Side-chain replacements in a minibinder for an ArsR-family regulator

The target, an ArsR-family transcriptional regulator from Kutzneria sp.: MRMPAEPASLASVTETALSTAEAEELAHVLRAIADPVRLRLLSLIATHPGGQACVYDLSSEFDLTGPTISHHLKVLRAAGLVGTTRDGNRIHHWVVPASLARLSIALAPKESV

The starting binder, 80 residues long: HNMTRAERIVAYRKFLVKLEKSIAEDEADHAKWAAVLAKDPDGEEADMIRDYLAFLEEYIEENKESYRDTLAKLEADLAA

Modelled complex:
């Protein structure tokens, strides 16, 4: 099983002013999802039966080629948003829940009443 | 849950069929995109196709290794 590179903890935008390094790290992850195809891939992987999908499963649901799907998955993997698992005879992709949770926390509004 | 020898033999045979199918599918896809690349080696998508071919080559080899390992296990159980 190939685990994604674990993303560093993401700083909260709303709790304290971001340093340059913190902003660069968060922007890197945000750039990976700032694309309609990659957002759809994340959604299709997460909702696919078993929560995992291979390149051929994803190709059948898009009007996109295998190389194009593979490229987008590589971008998501590099950002730590997608992991891989060998399921016998296939490599399957899955959405890393912790990575999505860290993004949600980083962007969460500061509590105010 | 320990599988019996008979159950393992059935499972190994089924997995070998799956591996053969996966290898065949991946080799066909590789041949398709290698042909596309050969016709347009400097095309806009050429680097992306090269990366995909490299991914397929690695995965095909992994499945071929798994095939050889599974076949050896099947042969051992059949000889017992």
């Amino acid at each position: 099983m190939r685990m994604p590179a674990e993303p560093a903890s993401l700083a909260s935008v709303t709790e304290t002013a971001l340093s340059t390094a913190e902003a660069e790290e968060l922007a890197h992850v945000l750039r990976a999802i700032a694309d309609p195809v990659r957002l759809r891939l994340l959604s299709l992987i997460a909702t696919h039966p078993g929560g995992q999908a291979c390149v051929y499963d994803l190709s059948s649901e898009f009007d996109l080629t295998g190389p194009t799907i593979s490229h987008h998955l590589k971008v998501l993997r590099a950002a730590g948003l997608v992991g891989t698992t060998r399921d016998g005879n296939r490599i399957h992709h899955w959405v890393v829940p912790a990575s999505l949770a860290r993004l949600s926390i980083a962007l969460a509004p500061k509590e105010s009443v | 849950h320990n599988m019996t020898r008979a159950e393992r033999i059935v499972a190994y045979r089924k997995f070998l069929v799956k591996l053969e199918k996966s290898i065949a599918e991946d080799e066909a896809d590789h041949a398709k995109w290698a042909a596309v690349l050969a016709k347009d080696p400097d095309g806009e998508e050429a680097d992306m196709i090269r990366d995909y071919l490299a991914f397929l080559e690695e995965y095909i080899e992994e499945n071929k290794e798994s095939y050889r390992d599974t076949l050896a296990k099947l042969e051992a159980d059949l000889a017992a």

The target's site has a helical part, including Val55, Tyr56 and the stretch from Gly66 to Lys74, with Thr65 in an adjoining loop. It also has strands carrying Arg86, Arg90, Ile91 and His93, and a loop containing Gly88 and Asn89. The binder faces it with its first and second helices.

All structures here are predicted, and every verdict on binding is computed from their interfaces rather than measured. Each step makes one replacement in the best design so far and is judged against that design.

Q: Binder Met48, in the second helix, rests against the target's Pro67 and His71. What happens on changing methionine 48 to proline?

A: The replacement is predicted to be harmful, and the binder can no longer be placed reliably. Proline lacks a backbone amide hydrogen and restricts the chain, so it probably distorts this helix.

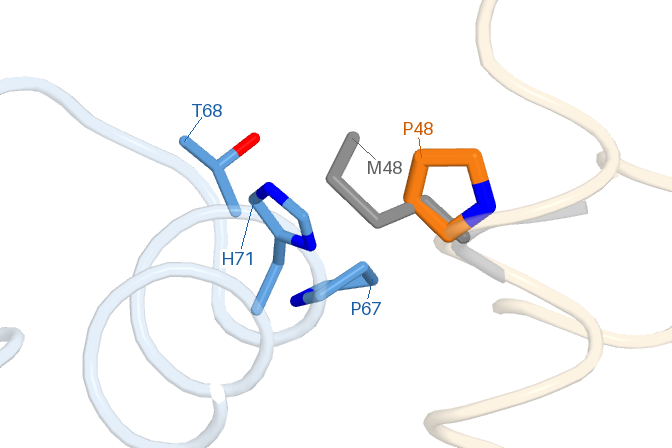
Methionine 48 to proline, with the old side chain in gray, the new in orange, and target residues Pro67, Thr68 and His71 in blue. Only one of the repeated predictions is pictured each time, with dashes for its possible hydrogen bonds; only those that persist from model to model count as bonds in the text.

Q: Binder Glu62, in the second helix, forms a salt bridge with the target's Arg86. What about glutamate 62 to glycine?

A: The calculation is indifferent, and the starting design stays. Gly62 hardly reaches Arg86, while binder Phe55 gains contact with the target's Val55. The bridge seems dispensable, or the new packing offsets its loss.

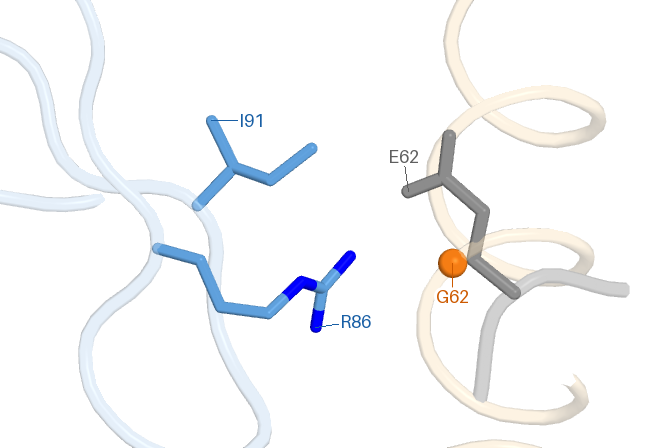
Glutamate 62 to glycine, with target Arg86 and Ile91.

Q: Binder Glu25, in the first helix, pairs with the target's Arg90. What follows from reversing its charge, glutamate 25 to arginine?

A: This is predicted to be harmless, but brings no gain and is not kept. Arg25 lies against the target's Tyr56, with its positive charge near Arg90. A long, flexible side chain may be able to soften that repulsion.

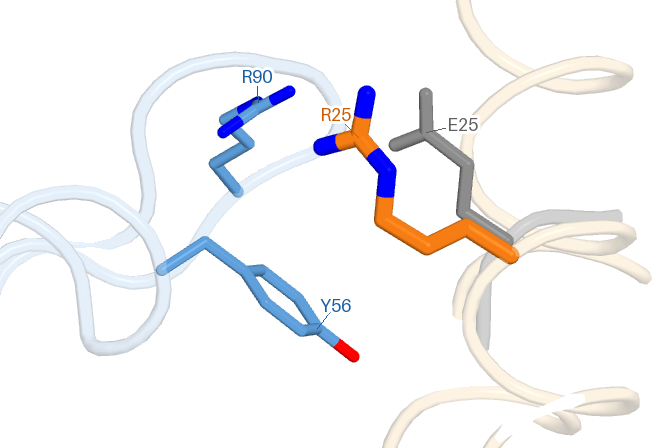
Glutamate 25 to arginine, with target Tyr56 and Arg90.

Q: Binder Tyr59, in the second helix, lies along the target's Asn89, Arg90 and Ile91 and hydrogen-bonds to their backbone. How does tyrosine 59 to glutamate fare?

A: It is favored by the calculation and is carried forward. Glu59 keeps contact with Arg90 and Ile91, including the bond to Ile91's backbone, and adds a salt bridge to Arg90. Binder Phe55 also meets the target's Val55. An acid probably suits this arginine-bearing surface because it complements the charge while still accepting a backbone hydrogen bond.

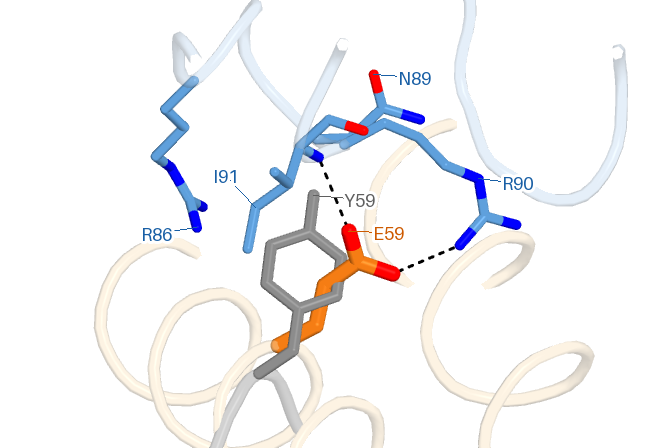
Tyrosine 59 to glutamate, with target Arg86, Asn89, Arg90 and Ile91.

Q: Binder Asp29, in the first helix, only grazes the target's Tyr56. What comes of aspartate 29 to tryptophan?

A: No real change is expected, so Asp29 stays. Both Trp29 and binder Glu25 now lean on Tyr56, but extra contact there apparently adds little.

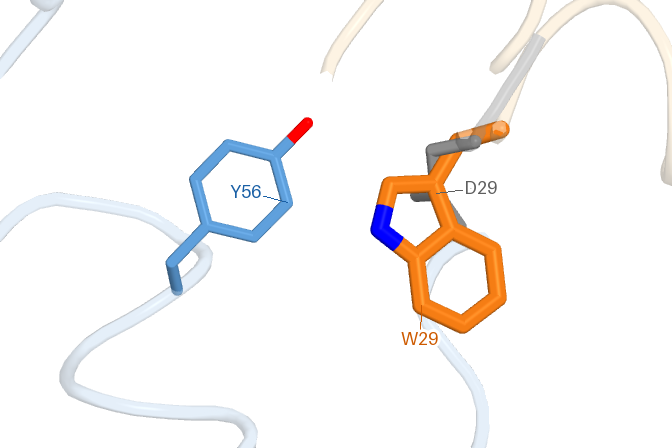
Aspartate 29 to tryptophan, with target Tyr56.

Q: In the design carrying Glu59, binder Glu62 still pairs with the target's Arg86. What does glutamate 62 to glycine do here?

A: Now it is predicted to be helpful, and it joins Glu59 in the best design so far. The bridge to Arg86 goes, while binder Glu58 gains a salt bridge to the target's Arg2 and contact with Ile91. The same replacement was neutral alongside Tyr59, so its value depends on context. Perhaps removing Glu62 relieves crowding of negative charge once Glu59 sits a helical turn away.

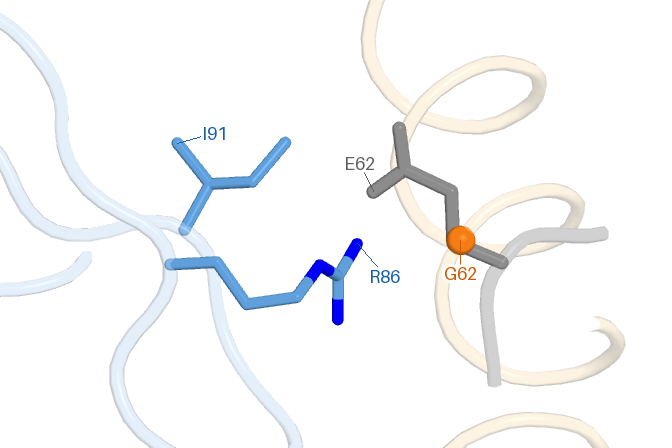
Glutamate 62 to glycine in the Glu59 design, with target Arg86 and Ile91.

Q: Binder Glu25 remains paired with the target's Arg90. What about glutamate 25 to histidine?

A: The prediction is neutral, and Glu25 stays. His25 gives up the salt bridge and settles against the target's Tyr56, again suggesting that this bridge is optional.

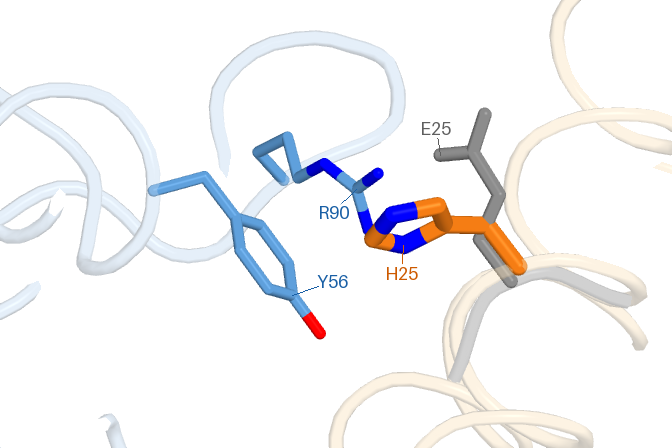
Glutamate 25 to histidine, with target Tyr56 and Arg90.

Q: Binder Ser22, in the first helix, touches and hydrogen-bonds to the target's Asn89. What is the effect of serine 22 to alanine?

A: It is predicted to be harmless, with no gain to carry forward. Ala22 keeps the contact without the hydrogen bond, so the hydroxyl seems to contribute little.

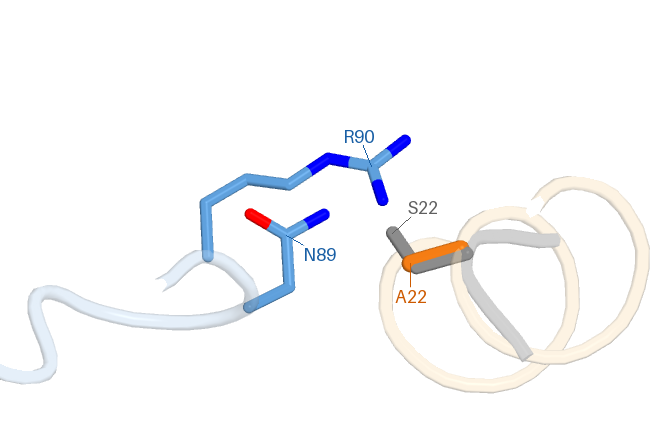
Serine 22 to alanine, with target Asn89 and Arg90.

Q: Binder Met48 starts out against the target's Pro67 and His71. How does methionine 48 to isoleucine compare?

A: The calculation has no preference, and Met48 stays. Ile48 touches the same residues, and binder Asp29 gains a hydrogen bond to the target's Tyr56. Another hydrophobic side chain seems to serve, which fits a backbone explanation for proline's result.

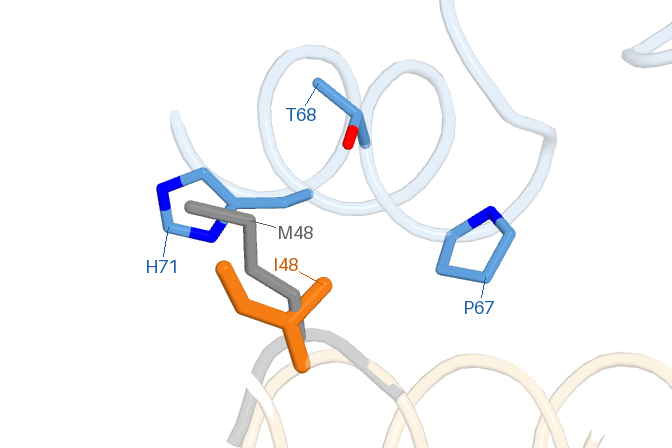
Methionine 48 to isoleucine, with target Pro67, Thr68 and His71.

Q: Binder Trp33, in the first helix, covers the target's Thr65 and Pro67. What happens with tryptophan 33 to lysine?

A: This is expected to hurt badly, and the prediction finds no dependable arrangement for the complex. Proline rings stack well against aromatic faces, and a thin, charged lysine probably cannot replace that broad surface.

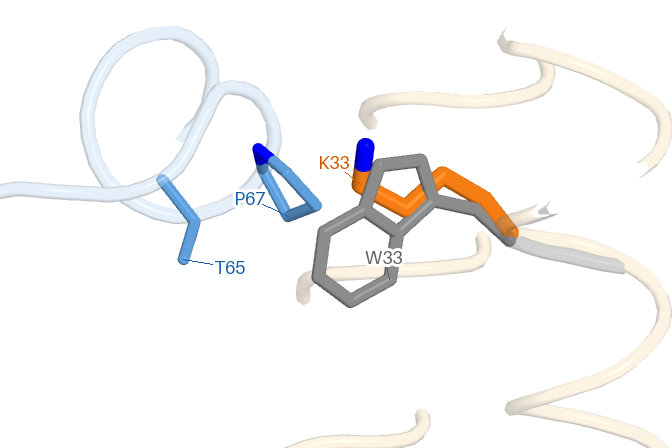
Tryptophan 33 to lysine, with the variant laid onto the earlier design's pose beside target Thr65 and Pro67.

Q: Binder Lys18, in the first helix, lies against the target's Asn89. What about lysine 18 to arginine?

A: The expected effect is negligible, and Lys18 stays. Arg18 scarcely meets Asn89, suggesting that this side-chain contact matters little.

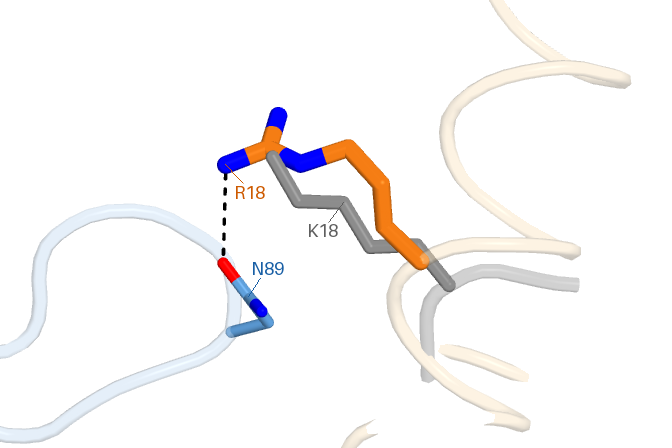
Lysine 18 to arginine, with target Asn89.

Q: Binder Asn63, in the second helix, hydrogen-bonds to the target's Arg86 and to the backbone of Asn89, which it also rests against. What follows from asparagine 63 to arginine?

A: It is strongly disfavored by the calculation. Arg63 still bonds to Asn89, but brings positive charge close to both Arg86 and Arg90. Binder Leu19 and Ser22 lose contact with Asn89, and binder Phe55 with the target's Ile91. Repulsion and bulk probably unseat the loop together.

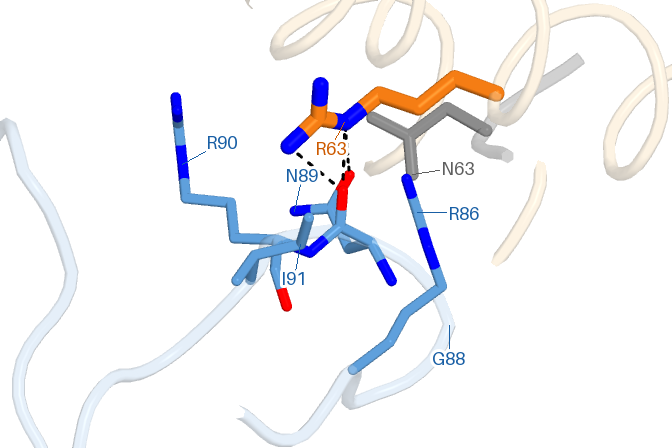
Asparagine 63 to arginine, with target Arg86, Gly88, Asn89, Arg90 and Ile91.

Q: Returning to binder Glu25 and its salt bridge with the target's Arg90, what does glutamate 25 to tyrosine do?

A: It too is predicted to be harmless, and is not adopted. Like arginine and histidine, tyrosine trades the bridge for contact with the target's Tyr56. The position appears permissive.

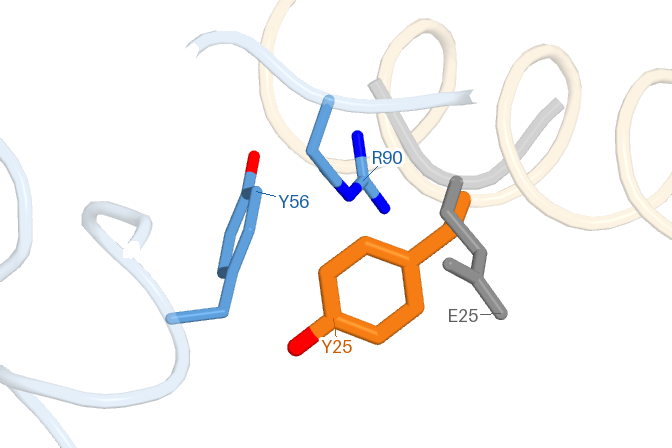
Glutamate 25 to tyrosine, with target Tyr56 and Arg90.

Q: Binder Ser22 still touches and hydrogen-bonds to the target's Asn89. How does serine 22 to glycine fare?

A: It is expected to help, and becomes part of the best design so far. The backbone of Gly22 hydrogen-bonds to the target's Arg90. Binder Lys18 gains a backbone hydrogen bond with Asn89, and binder Phe55 reaches the target's His93. Since alanine was neutral, the likely benefit is that having no side chain lets the helix approach more closely.

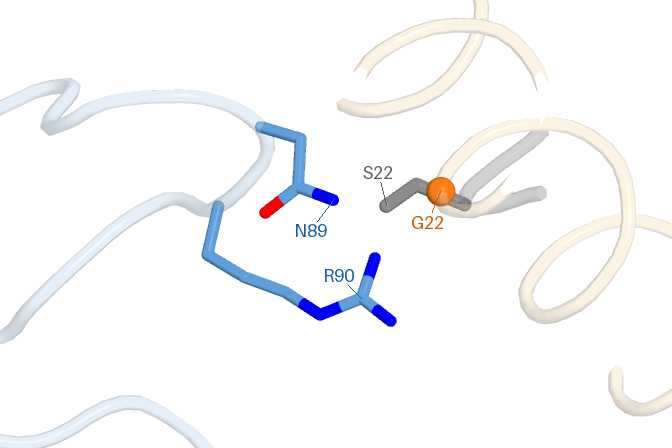
Serine 22 to glycine, with target Asn89 and Arg90.

Q: Binder Lys18 now touches the target's Asn89 and bonds to it through the backbone. What about lysine 18 to methionine?

A: The predicted result is unchanged, so Lys18 stays. Met18 keeps both interactions and also touches the target's Gly88. A backbone bond needs no particular side chain, which may explain the tolerance.

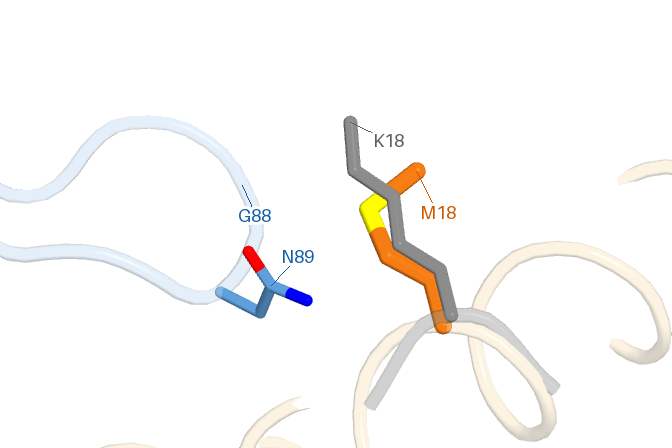
Lysine 18 to methionine, with target Gly88 and Asn89.

Q: Binder Asp26, in the first helix, hydrogen-bonds to the target's Tyr56 and forms a salt bridge with Arg90. What comes of aspartate 26 to methionine?

A: The replacement is predicted to be very harmful. Met26 merely lies against Tyr56, and binder Phe55 and Glu58 lose the target's Ile91, with Phe55 also leaving His93. New links from binder Asp29 to Tyr56 and binder Glu59 to the target's Arg86 do not compensate. The carboxylate probably anchors this region.

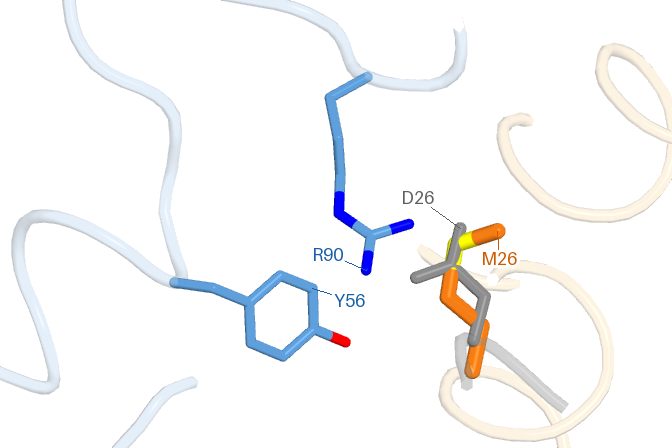
Aspartate 26 to methionine, with target Tyr56 and Arg90.

Q: Binder Glu59 pairs with the target's Arg90, touches Ile91, and makes backbone-mediated hydrogen bonds with Arg86 and Ile91. What happens on restoring the original residue, glutamate 59 to tyrosine?

A: The calculation disfavors this heavily, and Glu59 stays. Tyr59 recovers its bonds to the target's backbone, and binder Met48 touches the target's Pro67, but the salt bridge is gone. So are the links from binder Lys18, Phe55 and Glu58 to the target's Asn89, His93 and Ile91, respectively. The ring may obstruct the closer fit that the glycines seem to allow.

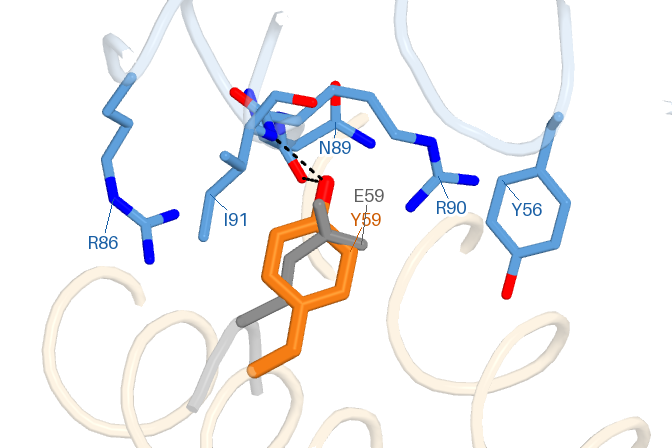
Glutamate 59 to tyrosine, with target Tyr56, Arg86, Asn89, Arg90 and Ile91.

Q: Binder Phe55, in the second helix, nestles against the target's Val55, Ile91 and His93. What about phenylalanine 55 to isoleucine?

A: This is expected to hurt. Ile55 leaves that patch and only brushes the target's Ser70. Binder Glu58 loses Ile91, and binder Glu59 loses its backbone bond with the target's Arg86. Hydrophobicity alone seems insufficient without the ring's reach and shape.

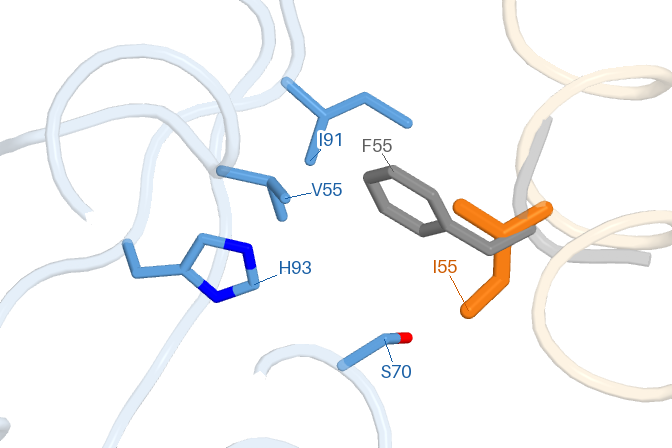
Phenylalanine 55 to isoleucine, with target Val55, Ser70, Ile91 and His93.

Q: Binder Asp26 still links the target's Tyr56 and Arg90. What is the effect of aspartate 26 to glutamate?

A: It is predicted to be harmful, though less so than methionine. Glu26 keeps the bridge to Arg90 but loses the hydrogen bond to Tyr56, which binder Asp29 picks up. Binder Glu59 also loses its own bridge to Arg90. The charge is preserved, so the extra length probably upsets the geometry.

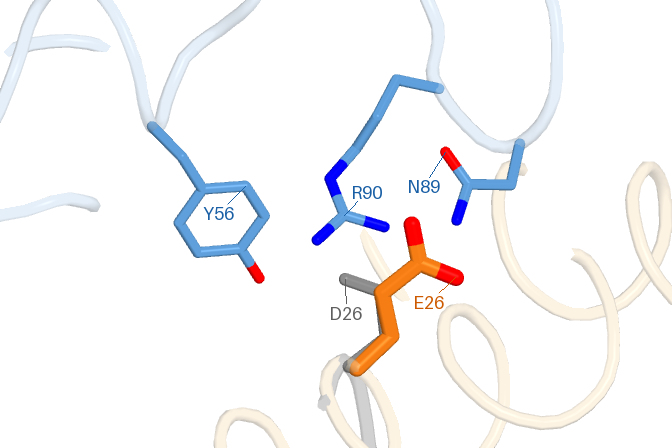
Aspartate 26 to glutamate, with target Tyr56, Asn89 and Arg90.

The best design overall carries tyrosine 59 to glutamate, glutamate 62 to glycine and serine 22 to glycine. It is strongly favored over the start, and its interface is predicted with confidence.

Its sequence: HNMTRAERIVAYRKFLVKLEKGIAEDEADHAKWAAVLAKDPDGEEADMIRDYLAFLEEEIEGNKESYRDTLAKLEADLAA

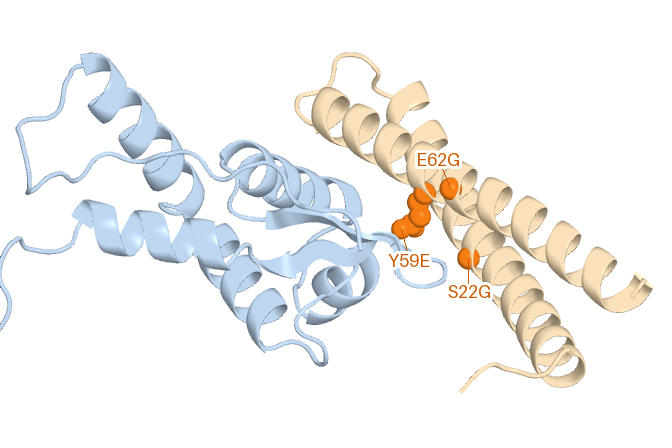
The final complex, with the target in pale blue, the binder in pale orange, and side chains that differ from the start as orange spheres.

Against this target, the predictions favor well-placed acids around its Arg90: a short aspartate at binder position 26, which also reaches the target's Tyr56, and a glutamate at 59. They favor aromatic rings at binder position 33, over the target's Thr65 and Pro67, and at 55, against the target's Val55, Ile91 and His93. Near the target's loop and strands, they favor a compact, neutral asparagine at 63, glycine at 22 and, once Glu59 is present, glycine at 62.

Binder positions 18, 25 and 29 tolerate the replacements tried, and 48 accepts methionine or isoleucine. Binder Phe15, Leu19, Ile49, Asp51, Tyr52 and Glu58 also contact the target, but their importance is untested. The predictions advise against proline at 48, lysine at 33, isoleucine at 55, tyrosine at 59, longer side chains at 26, and a bulky positive residue at 63, close to the target's arginines.